One tryptophan stands out at this antibody's binding site, a broad aromatic surface on a helix, among histidines and charged side chains. It belongs to the target, a WLM domain-containing protein from Triticinae, whose sequence (possibly one domain of it) reads: MEVGDLHKVWEIRALKRKPEEPAARALLNRVAKQVQPIMRRRKWRVKVLSEFSPKNPRLLGLNVNRGVEVKLRLRRDGRDLDFIPYEEVLDTMLHELAHNARGPHDAQFYKLWDELRKTELIL

The binder was an antibody Fv, its residues numbered sequentially along each chain. The starting VH and VL were: VH: QVQLVQSGAEVKKPGSSVKVSCKAFGGSILGYAVSWVRQAPGQGLEWMGRIYPAFGRANYAQKFQGRVTLIADKSTNTAYMELSSLRSEDTAVYYCAGGPAFDGPDESDIWGQGTMVTVSS VL: DIQMTQSPSSLSASVGDRVTITCRASQGINDNLAWYQQKPEKAPKSLIYAADNLESGVPSRFSGSGSGTDFTLTISSLQPEDFATYYCQQDYGDLETFGGGTKVEIK

In the starting model, VH covered the helices around target Trp113, His95 and Glu88 and the strand at Leu60, while VL faced the loops around Lys55 and Asp77. VH Asp109 paired with target Arg58. None of this has been tested experimentally; structures and effects alike are model-based predictions.

Entry for VH Y52W; relative to the current lead, here the starting design, predicted binding deteriorated. Tyr52, in CDR-H2, had rested against target Leu60. Trp52 could not be placed with confidence, so its contacts are unknown. Both side chains are aromatic, so the larger size of tryptophan may have been the difficulty. The current lead stayed as it was.

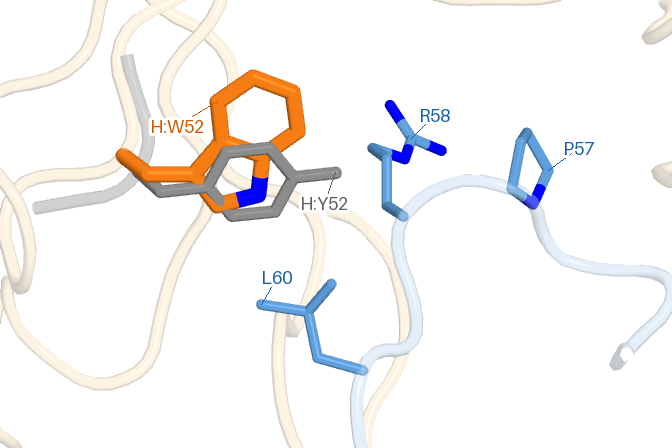
VH Y52W near target Pro57, Arg58 and Leu60, with the old side chain gray, the new one orange and the target blue. The close-ups each come from a single predicted structure, whose polar contacts are dashed; the text follows the consensus of the predictions, so the two can differ.

With VH F55W and VL D31M introduced together, the predicted affinity of the binder for the target fell. Phe55, in CDR-H2, had filled a patch formed by target Leu60, Glu88 and Asp91; VL Asp31, in CDR-L1, had only grazed Lys55. Neither replacement settled into a reliable modelled position. An oversized Trp55 or the loss of a negative charge near Lys55 might have contributed, but the pair cannot be separated. The current lead was kept.

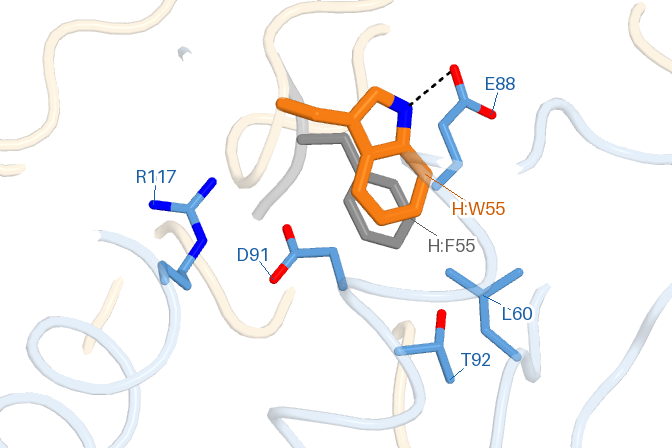
VH F55W beside target Leu60, Glu88, Asp91, Thr92 and Arg117.

When VL G93R was introduced into the current lead, predicted binding to the target was improved. Gly93, in CDR-L3, had offered only a backbone hydrogen bond to target Asp77. Arg93 kept a backbone bond there, and its side chain added contact with Gly78 and a hydrogen bond to that residue's backbone. The gain probably reflects a long, polar side chain reaching what glycine could not. This mutant became the current lead.

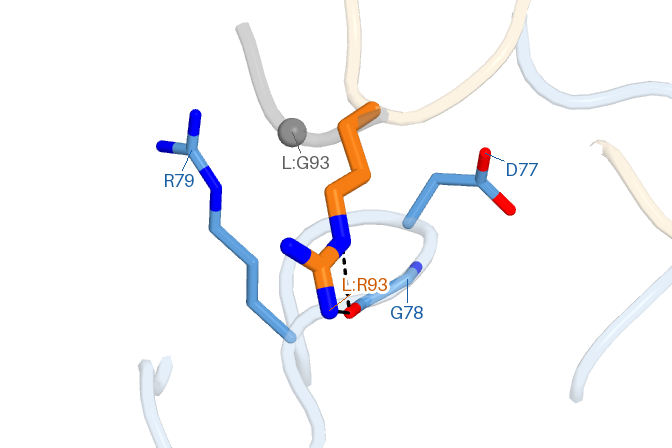
VL G93R near target Asp77, Gly78 and Arg79.

Entry for VH G104S with P105E; relative to the current lead, predicted binding improved. Both positions lie in CDR-H3. Gly104 had brushed His105, and Ser104 made similarly light contact with Leu59 and Leu62. Pro105 had touched only its own loop, whereas the Glu105 side chain hydrogen-bonded to the backbone of target Lys55 and lay against Leu59. The new polar group at 105 is a plausible contributor, though the two mutations were never tried apart. The double mutant became the current lead.

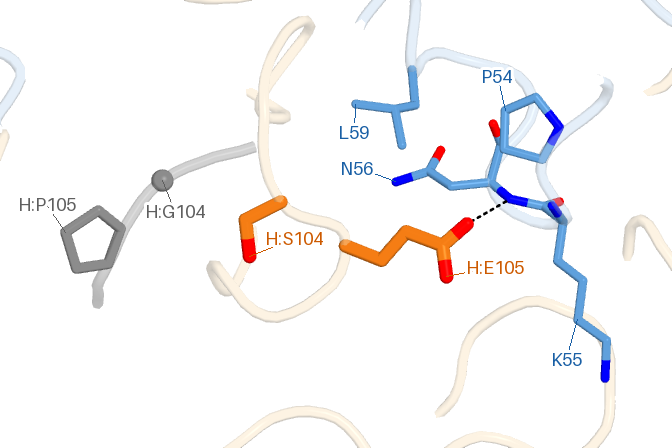
VH P105E and G104S near target Pro54, Lys55, Asn56 and Leu59, with the old binder laid onto the new pose.

With VH F55L introduced, the predicted affinity of the binder for the target fell. Phe55 had sat firmly against target Leu60, Glu88 and Asp91; Leu55 met the same three residues only lightly. Leucine is greasy too, but smaller and without an aromatic ring, which may explain the thinner contact. The current lead was retained.

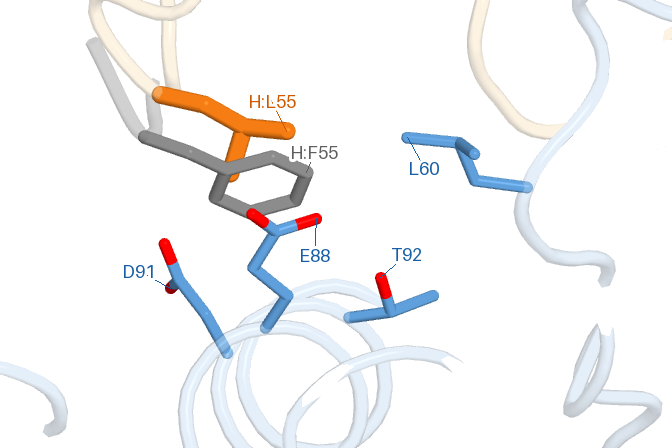
VH F55L near target Leu60, Glu88, Asp91 and Thr92.

When VH R57G was introduced into the current lead, predicted binding to the target was greatly weakened. Arg57, in CDR-H2, had formed a salt bridge with target Glu88, despite having the like-charged Arg76 nearby. Gly57 made no lasting contact with the target. Losing the positive partner of Glu88 is the likeliest reason. The current lead did not change.

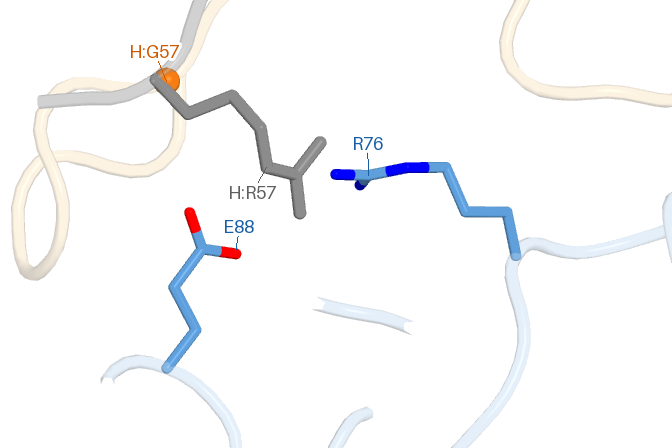
VH R57G beside target Arg76 and Glu88.

Entry for VL Y92E; relative to the current lead, predicted binding deteriorated. Tyr92, in CDR-L3, had lain against target Gly78. Glu92 kept that contact but brought a negative charge close to Asp77, also negative. Repulsion between the two probably contributed. The current lead stood.

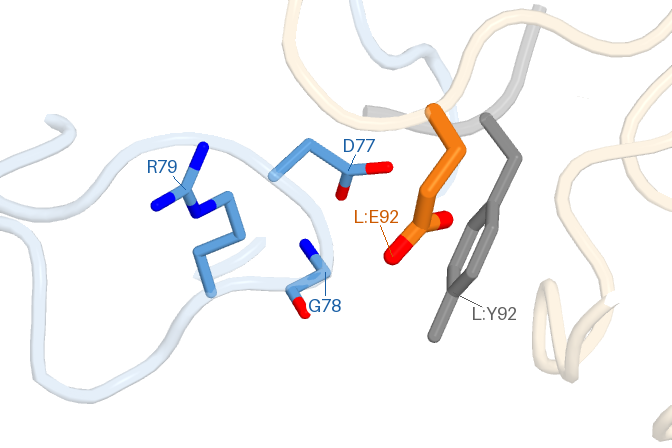
VL Y92E near target Asp77, Gly78 and Arg79.

With VH F102Y and VL R93G introduced together, the predicted affinity of the binder for the target held steady. Phe102, in CDR-H3, had nestled among target Leu60, Thr92, His95 and Trp113, and Tyr102 met the same four. At VL 93, the return to glycine gave up the side-chain contacts with Gly78 and Arg79, leaving a backbone bond to Asp77. Either both changes mattered little or they offset each other; the contacts do not decide. The current lead was kept.

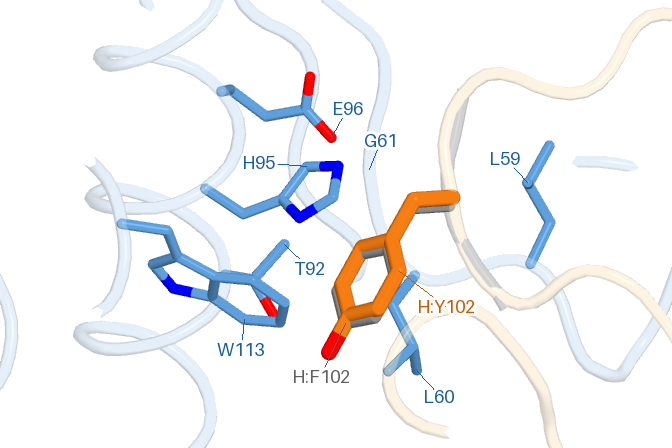
VH F102Y among target Leu59, Leu60, Gly61, Thr92, His95, Glu96 and Trp113.

When VL D94Y was introduced into the current lead, predicted binding to the target was greatly weakened. Asp94, in CDR-L3, had lightly touched target Arg76 and Arg79, while Tyr94 made fuller contact with Arg76. More contact therefore did not mean a better prediction. Removing a negative charge beside two arginines may have hurt, though the contacts alone do not account for so large a drop. The current lead remained.

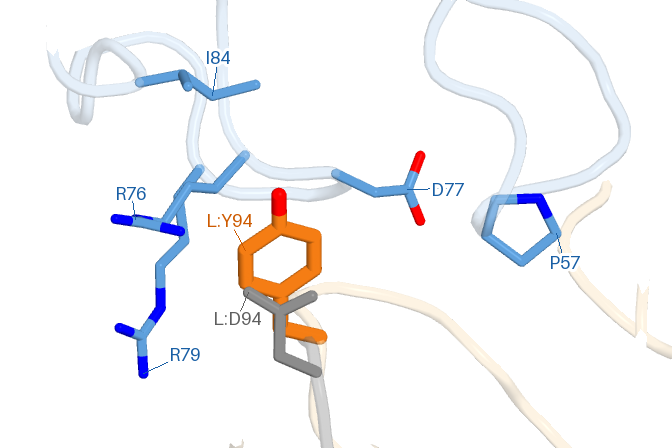
VL D94Y near target Pro57, Arg76, Asp77, Arg79 and Ile84.

Entry for VH G31E; relative to the current lead, predicted binding improved. Gly31, in CDR-H1, had only skimmed target Tyr110. Glu31 lay against His95, His105 and Tyr110 and hydrogen-bonded with all three. An acidic, polar side chain probably suits this cluster of hydrogen-bonding groups. The mutant became the current lead.

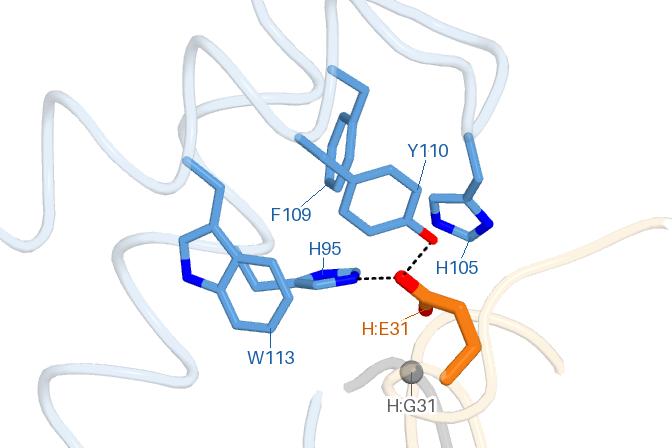
VH G31E near target His95, His105, Phe109, Tyr110 and Trp113.

With VL A50G introduced, the predicted affinity of the binder for the target held steady. Ala50, in CDR-L2, had rested on target Lys55; Gly50 made no stable contact. Nearby VL Asp52 formed a salt bridge with Lys55 in the new model, which may have made up for the lost methyl group. The current lead was unchanged.

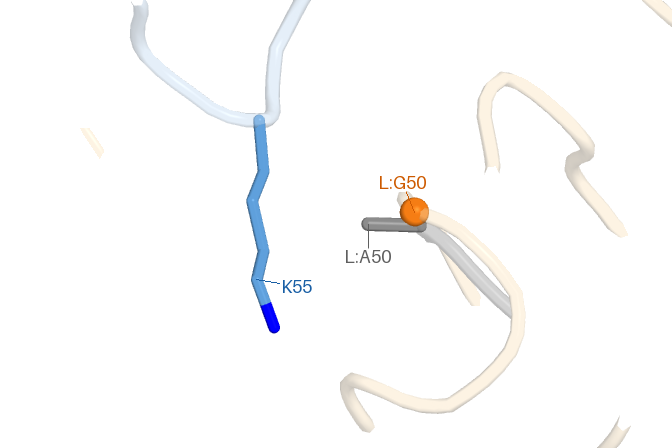
VL A50G beside target Lys55.

When VH A54I and D106E were introduced together into the current lead, predicted binding to the target was improved. Ala54, in CDR-H2, had touched target Trp113 and made a backbone hydrogen bond to Arg117. Ile54 lost that bond but covered both Trp113 and Asp91. In CDR-H3, neither Asp106 nor Glu106 had a steady target contact. The larger greasy surface against Trp113 is a reasonable explanation, but the mutations were not separated. This double mutant became the current lead.

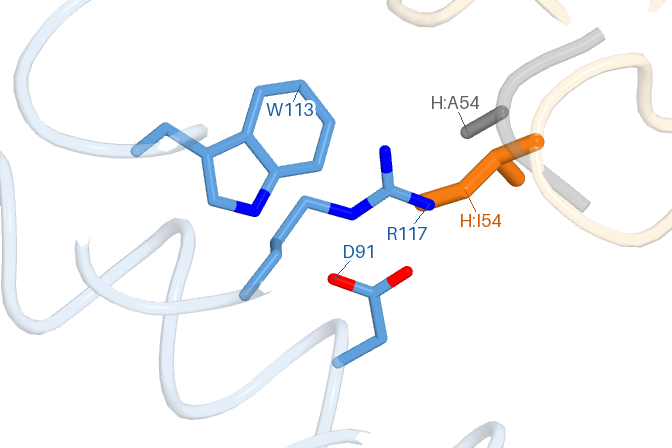
VH A54I near target Asp91, Trp113 and Arg117.

Entry for VH E31D with VL R93G; relative to the current lead, predicted binding deteriorated sharply. Asp31 kept the negative charge and hydrogen bonds to His95, His105 and Tyr110, but its shorter side chain no longer lay against His95. Gly93 again lost the arginine's contacts with Gly78 and Arg79. Reduced reach at both sites may have contributed, yet the surviving bonds leave the size of the fall partly unexplained. The current lead was retained.

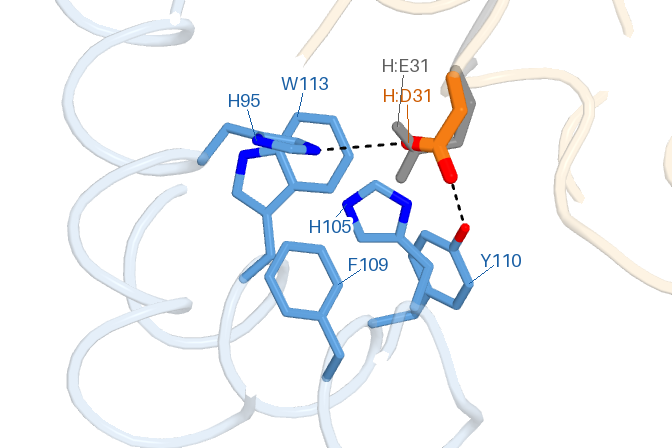
VH E31D near target His95, His105, Phe109, Tyr110 and Trp113.

With VH A33L introduced, the predicted affinity of the binder for the target held steady. Ala33, in CDR-H1, had rested against target Arg58, and Leu33 did the same. The extra bulk apparently brought no net advantage there. The current lead stayed in place.

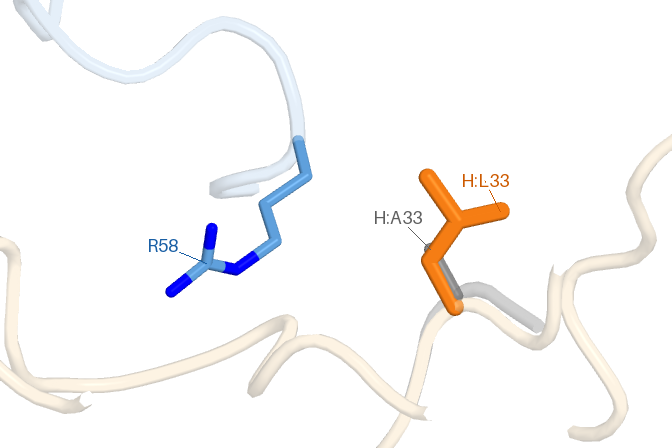
VH A33L beside target Arg58.

The last current lead was therefore the mutant carrying VH G31E, A54I, G104S, P105E and D106E with VL G93R, predicted to bind far better than the starting design. Its VH and VL were: VH: QVQLVQSGAEVKKPGSSVKVSCKAFGGSILEYAVSWVRQAPGQGLEWMGRIYPIFGRANYAQKFQGRVTLIADKSTNTAYMELSSLRSEDTAVYYCAGGPAFDSEEESDIWGQGTMVTVSS VL: DIQMTQSPSSLSASVGDRVTITCRASQGINDNLAWYQQKPEKAPKSLIYAADNLESGVPSRFSGSGSGTDFTLTISSLQPEDFATYYCQQDYRDLETFGGGTKVEIK

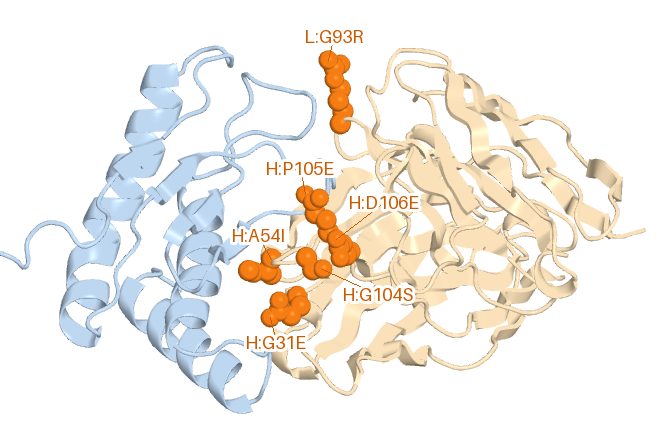
The whole final complex, target pale blue and binder pale orange, with side chains that differ from the start as orange spheres.

For this target, the predictions favor a VH with phenylalanine at 55 against Leu60 and Glu88; leucine did worse, as did tryptophan in a paired test. They favor arginine at VH 57 to pair with Glu88, and tyrosine over tryptophan at VH 52. Near His95, His105 and Tyr110, they favor glutamate at VH 31 over glycine, and probably over aspartate. Isoleucine at VH 54 against Trp113 and glutamate at VH 105 near Lys55 are promising, but each arrived with a second mutation. VH 102 seems to accept phenylalanine or tyrosine, though that too was a paired test.

On VL, arginine at 93 helped when added alone, but its later removals came with other mutations and gave mixed results. The predictions favor keeping aspartate at 94, near Arg76 and Arg79, and avoiding a negative charge at 92, near Asp77. VH 33 and VL 50 tolerated the small changes tried. VH Asp103 and Asp109 held polar contacts in the final model but were never varied, so their importance remains open.